# Design review of a nanobody against a Micromonospora carrier domain-containing protein

The target was a carrier domain-containing protein from Micromonospora, or possibly one domain of it. The site was a mostly helical surface, with hydrophobic side chains among acidic ones.

Target sequence: MDDIERAIHDFIADVLLEGEDISFDERTPLLEHRLIDSLNVEELIAFVESTYSITLSDWPHSKWETIQNMAGLIRAHSPTISGGRHAQNRRHA

Starting nanobody: QVQLVESGGGVVQAGGSLRLSCAASGSISSVHVMAWYRQAPGNVRRLVAAIFMRSGSTNYEDSVRGRFTISRDNAENTVSLQMNSLKPEDTAIYYCNVWFRSAETGRILNSWGQGTQVTVSS

Predicted starting complex, target first:
């Protein structure tokens, strides 16, 4: 699990589940009733959007169904996580 | 319903240190995450460091790892950011953010501080 996936995982475990002993990983579907009910989805969305400056609500849930999928959207679209694909190198000269 | 008091900002020479502090108070049943973000002119606000209050787990931006340390203070609902080996690129407004369960509504909410300026001169 990378640092983005770990941050999302820890928010779910510590904030949404409040330390309840429920096993899950980056591949676990988030909206199954055993993990997160629909009310907690709004809080998770708010955390991701405020932390990574993206508009996750623009995407259907099927695009961020797991922590792994959500982290993928963050990497692709967050201005604060601009690691791999940055075309600005040439225009700064 | 919730107040964040930030302190510790200021002006420092490159290579120096500062310690930021943030205390949350008000209608809080429990504090879950406390974090520091920073915003330099012309940029979006970025996460610097977070601490998950139940587990003690921490998360850092790569550029500050090994130089900055977020920690829980002995004072209730208080977090500090120790900032060592400061560089001019650390210059920004630093904002505290807290995720908490409201004593008034029972919901998980977040709140932002007003920000404190950190300026690192070369």
């Amino acid at each position: 699990m990378d640092d983005i996936e770990r941050a999302i995982h820890d928010f779910i475990a510590d904030v949404l589940l409040e330390g309840e002993d429920i096993s899950f990983d980056e591949r676990t579907p988030l909206l199954e009733h055993r993990l997160i009910d629909s009310l907690n989805v709004e809080e998770l969305i708010a955390f991701v959007e405020s932390t990574y400056s993206i508009t996750l609500s623009d995407w259907p849930h099927s695009k961020w169904e797991t922590i792994q999928n959500m982290a993928g959207l963050i990497r692709a679209h967050s201005p604060t996580i601009s690691g791999g694909r940055h075309a600005q190198n040439r225009r700064h000269a | 319903q919730v107040q964040l008091v930030e302190s510790g900002g200021g002006v420092v020479q490159a290579g120096g240190s500062l310690r930021l502090s943030c205390a949350a108070s008000g209608s809080i049943s429990s504090v879950h995450v406390m974090a520091w973000y920073r915003q330099a002119p012309g940029n979006v606000r970025r996460l610097v460091a977070a601490i998950f209050m139940r587990s003690g787990s921490t998360n850092y931006e790569d550029s500050v790892r090994g130089r900055f340390t977020i920690s829980r203070d002995n004072a209730e609902n208080t977090v500090s950011l120790q900032m060592n080996s400061l560089k001019p690129e650390d210059t920004a407004i630093y904002y505290c953010n807290v995720w908490f369960r409201s004593a008034e509504t029972g919901r998980i909410l977040n709140s932002w501080g007003q920000g404190t300026q950190v300026t690192v001169s070369s």

Residues are numbered sequentially along each chain, without an antibody scheme. All structures and outcomes were computed, and none was measured experimentally.

Initially, binder F52 in CDR2 lay against target D10, F11 and D14, and binder W99 in CDR3 against target F11, A46 and F47. Each trial edited the best design so far, called the parent sequence, and was compared with it.

1. The binder was modified through F52→L + R101→T, and its predicted affinity fell sharply. The variant could not be placed reliably on the target, so its contacts were unknown. The edits removed both the CDR2 ring that met target F11 and a CDR3 salt bridge to target E18, and either loss could have been responsible. Neither edit was kept.

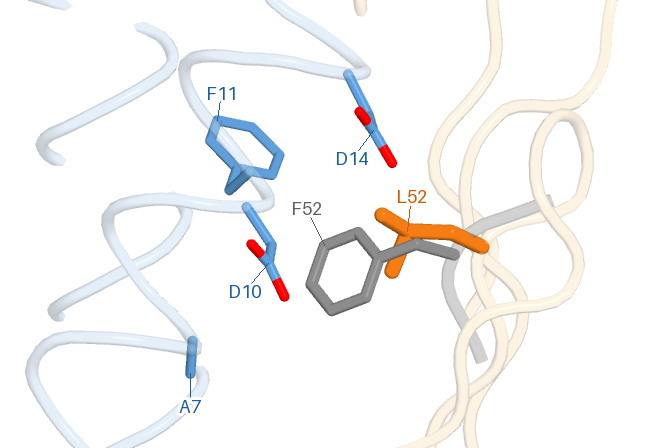
F52→L, with the old side chain gray, the new one orange and target A7, D10, F11 and D14 blue. Only one of the repeated predictions is pictured each time, with dashes for its possible hydrogen bonds; the description keeps to bonds found in a majority of the models.

2. When the binder took on F52→Y + S57→Y, its engagement was predicted to be impaired. Y52 kept the phenylalanine's contacts, reached target V15 and hydrogen-bonded to the backbone of target A7 and F11. However, Y57 traded serine's hydrogen bond to target D10 for packing against target D10 and D14, and framework Y37 lost its bond to target T51. The losses may have outweighed the gains, and both edits were dropped.

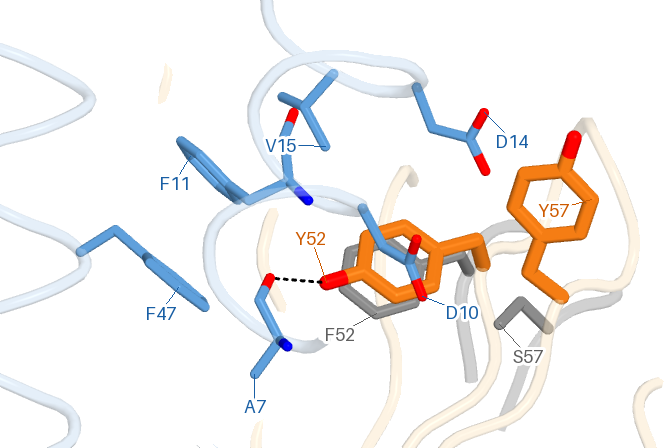
F52→Y + S57→Y beside target A7, D10, F11, D14 and V15.

3. With S57→P + N59→Q in CDR2, the modelled binder gripped the target about the same. Proline gave up the hydrogen bond to target D10, while the longer Q59 bonded to the backbone of target D3 and leaned on target A7. The binder shifted, and its R54 left target E18. These changes perhaps cancelled out, and the parent sequence stayed.

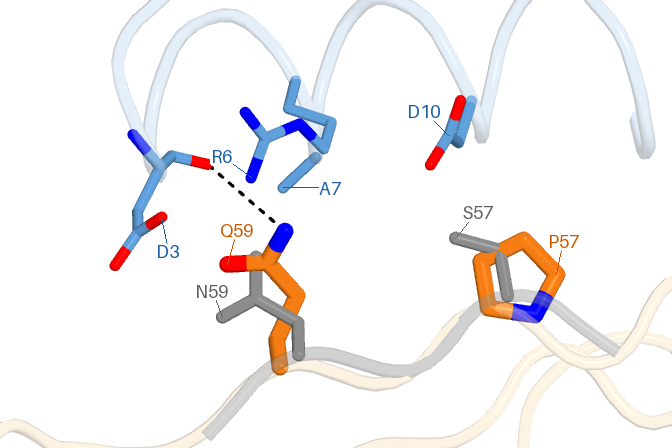
S57→P + N59→Q near target D3, R6, A7 and D10.

4. F52→E + W99→R seemed to diminish predicted affinity greatly. No dependable binding arrangement emerged. Both aromatic residues had touched target F11, and charged replacements probably suited that nonpolar surface poorly. Glutamate might also have been repelled by target D10 and D14. The pair was discarded.

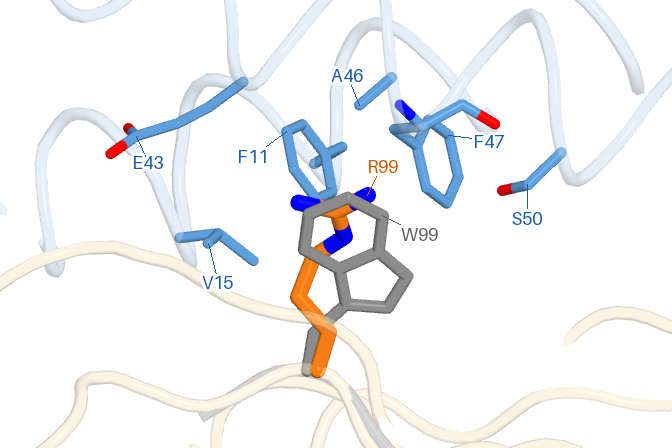
W99→R, laid onto the parent sequence's pose, with target F11, A46, F47 and S50.

5. For the F52→V + S57→T variant, the interface was computed to bind far worse. Its geometry was too uncertain to read. Valine is hydrophobic but likely too short to cover target F11 as the ring had, and threonine's methyl group may have disturbed the hydrogen bond to target D10. Neither was carried forward.

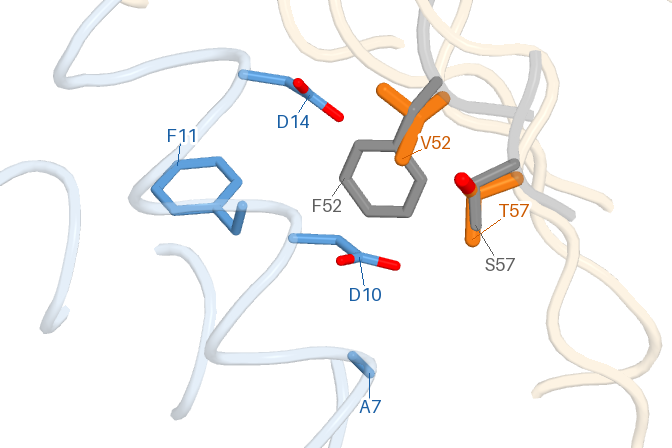
F52→V + S57→T alongside target A7, D10, F11 and D14.

6. The R54→H + S55→Y variant's affinity was estimated to be lower than that of the parent sequence. In CDR2, R54 had reached target E18 and bonded to its backbone, whereas the shorter histidine engaged target D14. Y55 rested on target D10, A13 and D14 but lacked serine's hydrogen bond to that last residue. Extra bulk apparently did not compensate for the original polar contacts, and the edits were dropped.

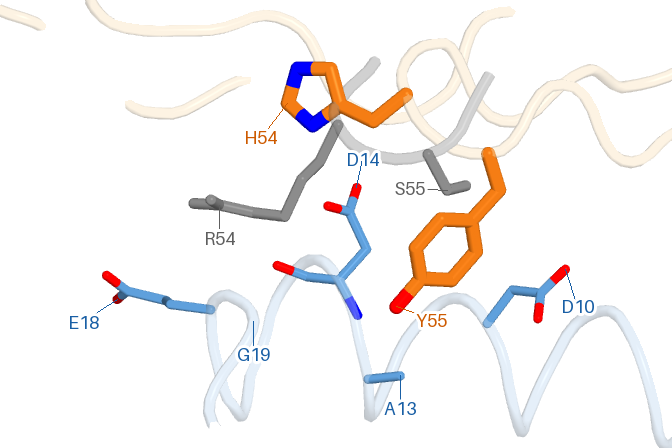
R54→H + S55→Y with target D10, A13, D14 and E18.

7. Through H32→N + V33→I the binder's CDR1 was modified, and its predicted affinity rose. N32 lay against target V15 as histidine had. Where valine had only grazed the surface, I33 packed against target F11, V15 and F47. Binder S57, T58 and N59 gained hydrogen bonds to target R6, while framework contacts with target T51 and P79 lapsed. Fuller hydrophobic packing plausibly helped, though neither edit was tested alone. Both entered the parent sequence.

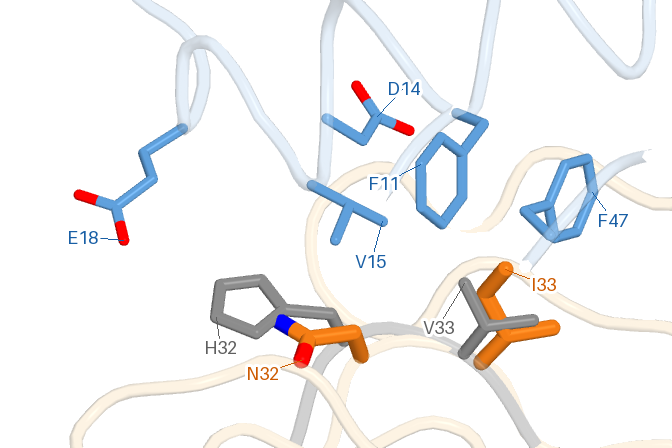
H32→N + V33→I beside target F11, V15 and F47.

8. Once the binder took on R54→K + W99→F, its engagement was expected to be impaired. K54 hardly reached target E18 and lost the backbone hydrogen bond. F99 still met target A46, F47 and S50, though with a smaller ring. Framework V44 regained target P79, but the CDR2 bonds to target R6 disappeared. Either conservative edit could have caused the decline, and neither was kept.

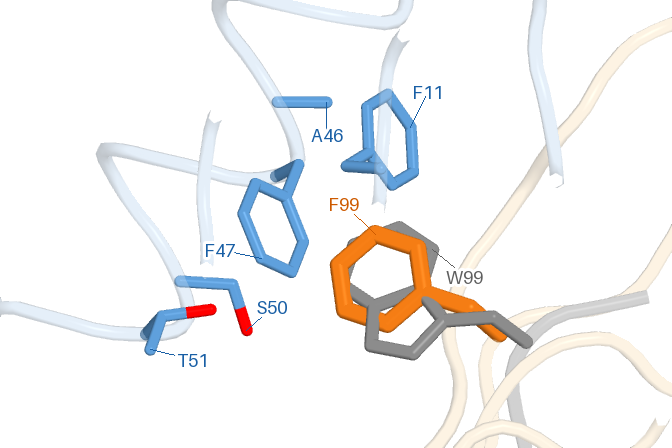
W99→F among target F11, A46, F47, S50 and T51.

9. With T58→H + N110→E, the binder was predicted to grip the target better. In CDR3, E110 formed a hydrogen bond to target S50, which the shorter asparagine had only brushed. H58 made no lasting contact, the CDR2 bonds to target R6 vanished, and binder F52 drew away from target D14. The new bond may have helped, but the contacts did not fully explain the gain. Both edits were carried forward.

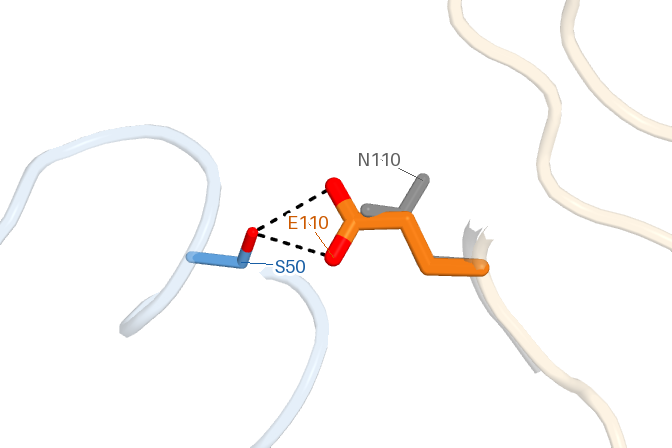
N110→E next to target S50.

10. N32→K + F52→R appeared to diminish computed affinity severely. The variant had no trustworthy placement. In the parent sequence, N32 had touched target V15, and F52 target D10, F11 and V15. Positive charges might seem suited to an acidic site, but here they probably displaced useful packing on its nonpolar part. Both were set aside.

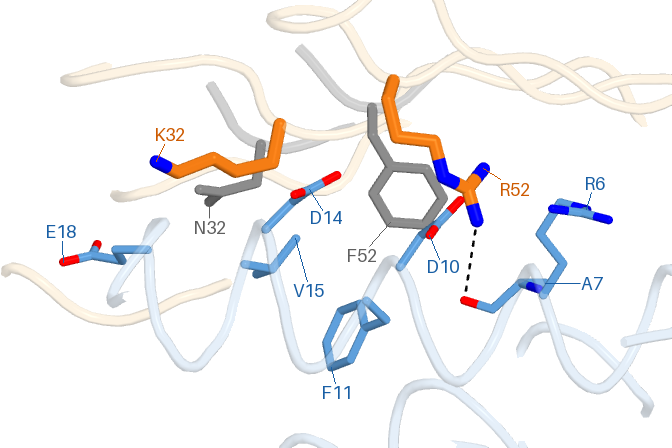
N32→K + F52→R near target D10, F11, D14, V15 and E18.

11. For the F52→I + R107→F variant, the modelled interface bound far worse. I52 touched target D10 and D14 but no longer target F11 or V15, suggesting that a branched chain could not stand in for the flat ring. In CDR3, F107 scarcely met target E43, where arginine had formed salt bridges with target E42 and E43. Both losses could have mattered, and the parent sequence stayed.

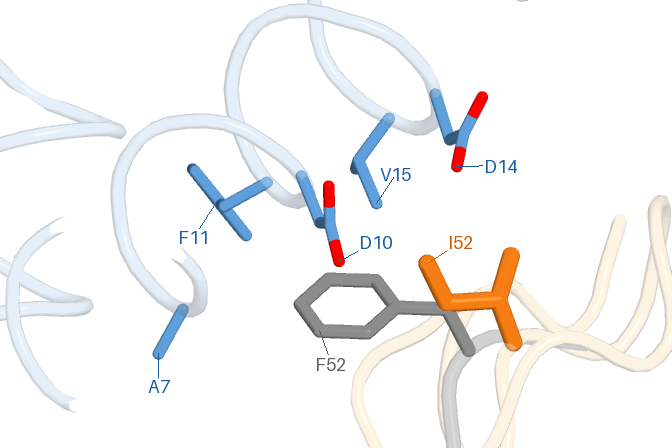
F52→I with target D10, F11, D14 and V15.

12. The N32→Y + E110→N variant's affinity was estimated to be below that of the parent sequence. Y32 kept target V15 and added a hydrogen bond to target E18, and framework contacts with target T51 and P79 returned. However, binder N110 and W99 both lost hold of target S50, and binder R107 lost its salt bridges. The loosening of CDR3 likely dominated, and neither edit was retained.

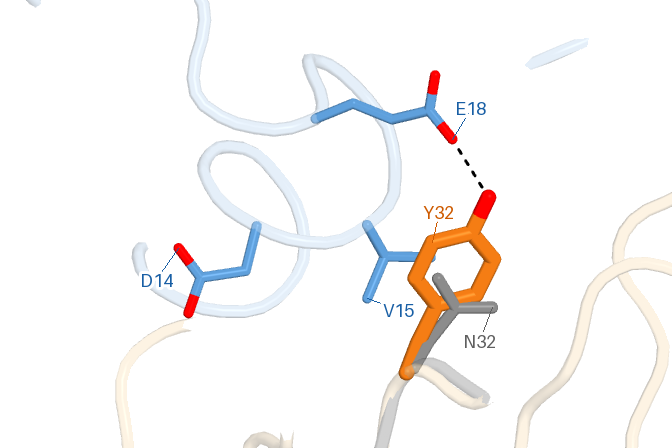
N32→Y beside target D14, V15 and E18.

13. The binder was altered through W99→R + I108→V, and its predicted affinity fell steeply. R99 stayed on target F47 and hydrogen-bonded to target S50 and T51, but left target A46. V108 kept isoleucine's contacts, while binder R107 lost its salt bridges. Polar bonds were probably a poor exchange for tryptophan's broad face, although the smaller valine may have contributed. The edits were discarded.

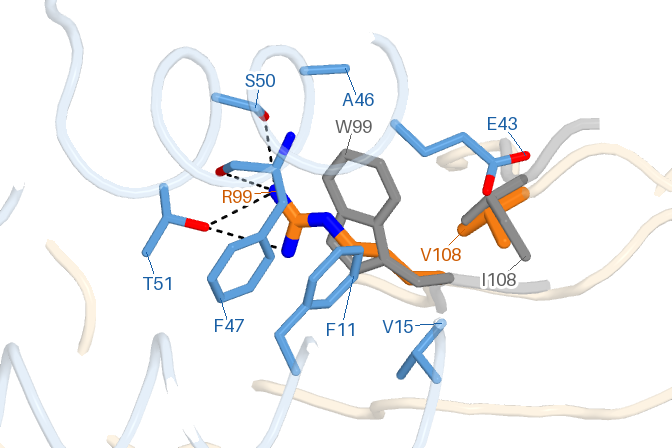
W99→R + I108→V among target V15, E43, A46, F47, S50 and T51.

14. When the binder took on S57→L + I108→T, its engagement was predicted to be badly impaired. L57 touched target D10 without serine's hydrogen bond. T108 kept its backbone bond to target E43 but lost target V15. Binder R46 also lost its bond to target T80, and binder W99 its contact with target S50. Each edit seemed mismatched in polarity to its surroundings, and both were dropped.

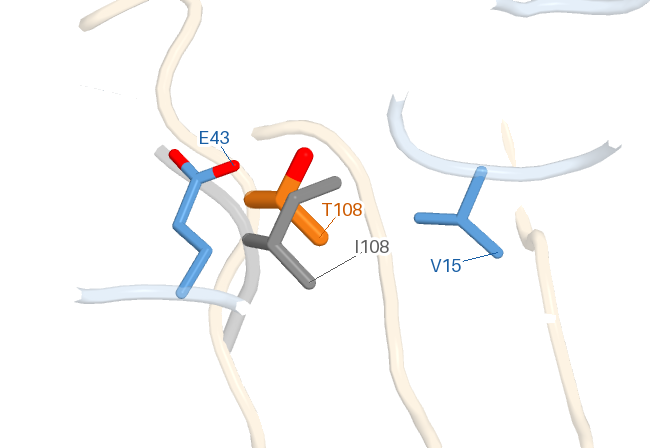
I108→T next to target V15 and E43.

15. With S57→T + E110→K, the modelled binder gripped the target far worse. T57 lost target D10 despite retaining a hydroxyl, and K110 lay against target S50 without bonding to it. Binder W99 left target S50 and binder R107 lost its bridge to target E42. As in trial 12, framework contacts returned but apparently could not make up the difference. The parent sequence stayed.

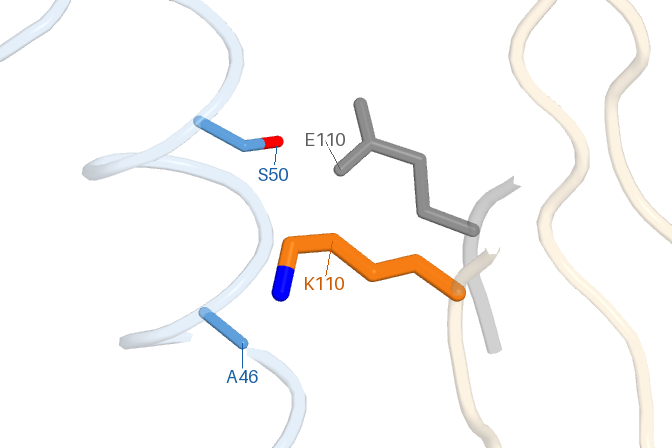
E110→K near target A46 and S50.

16. I33→V + I108→L seemed to enhance predicted affinity. The restored V33 touched only target F47, while L108 reached target F11 as well as V15 and E43, though without isoleucine's backbone hydrogen bond. Binder F52 regained target D14, and binder R101 replaced R107 as the salt-bridge partner of target E43. Leucine may have taken over packing that I33 had supplied. Both edits were kept.

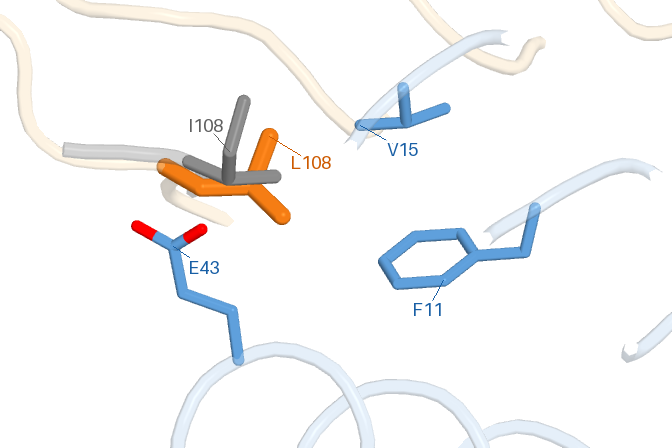
I108→L with target F11, V15 and E43.

17. For the V33→F + F52→R variant, the interface was computed to bind much worse. No reliable complex was obtained. F52 had spanned target A7, D10, F11, D14 and F47, a surface that arginine likely fitted poorly. The larger F33 may also have crowded target F47. Neither edit was adopted.

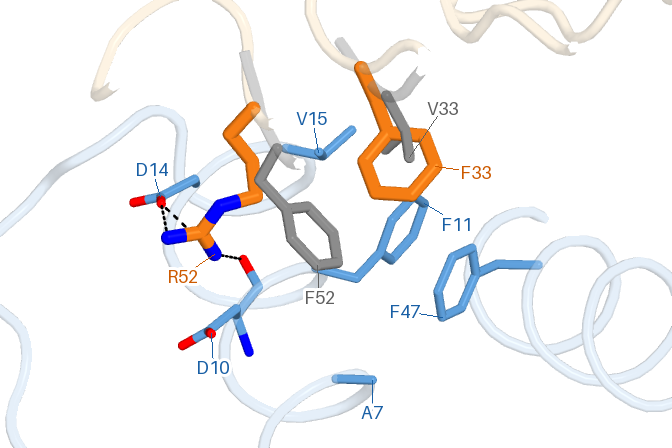
V33→F + F52→R beside target A7, D10, F11, D14 and F47.

The best design came from trial 16 and differed from the start by H32→N + T58→H + I108→L + N110→E. It was predicted to bind far better than the starting nanobody, with a confidently modelled interface.

Final nanobody: QVQLVESGGGVVQAGGSLRLSCAASGSISSVNVMAWYRQAPGNVRRLVAAIFMRSGSHNYEDSVRGRFTISRDNAENTVSLQMNSLKPEDTAIYYCNVWFRSAETGRLLESWGQGTQVTVSS

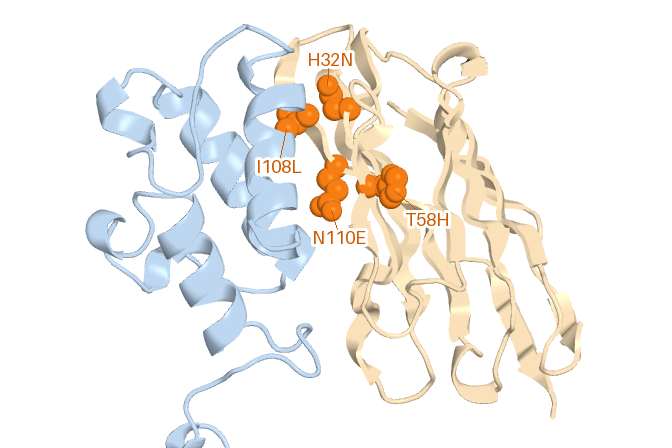
The final complex, with the target pale blue, the binder pale orange and side chains differing from the start as orange spheres.

Overall, the predictions favored hydrophobic cover over target F11, V15, A46 and F47. Binder F52 and W99 supplied the aromatic faces, supported by aliphatic side chains at 33 and 108, best as V33 with L108. Every variant that replaced F52 or W99 fared worse, even with another aromatic, although edits always came in pairs and individual contributions remained inferences.

Around that core, the predictions favored specific polar partners: binder S55 and S57 for target D14 and D10, binder R54 for the backbone of target E18, binder E110 for target S50, and a CDR3 arginine for target E43. Binder N32 and H58 arrived in improved variants without a clear benefit of their own, and hydrogen bonds to target R6 and T51 appeared dispensable. The predictions argued against charged or smaller residues at binder 52 and 99, a polar residue at 108, lysine at 110, and bulky replacements for the CDR2 serines.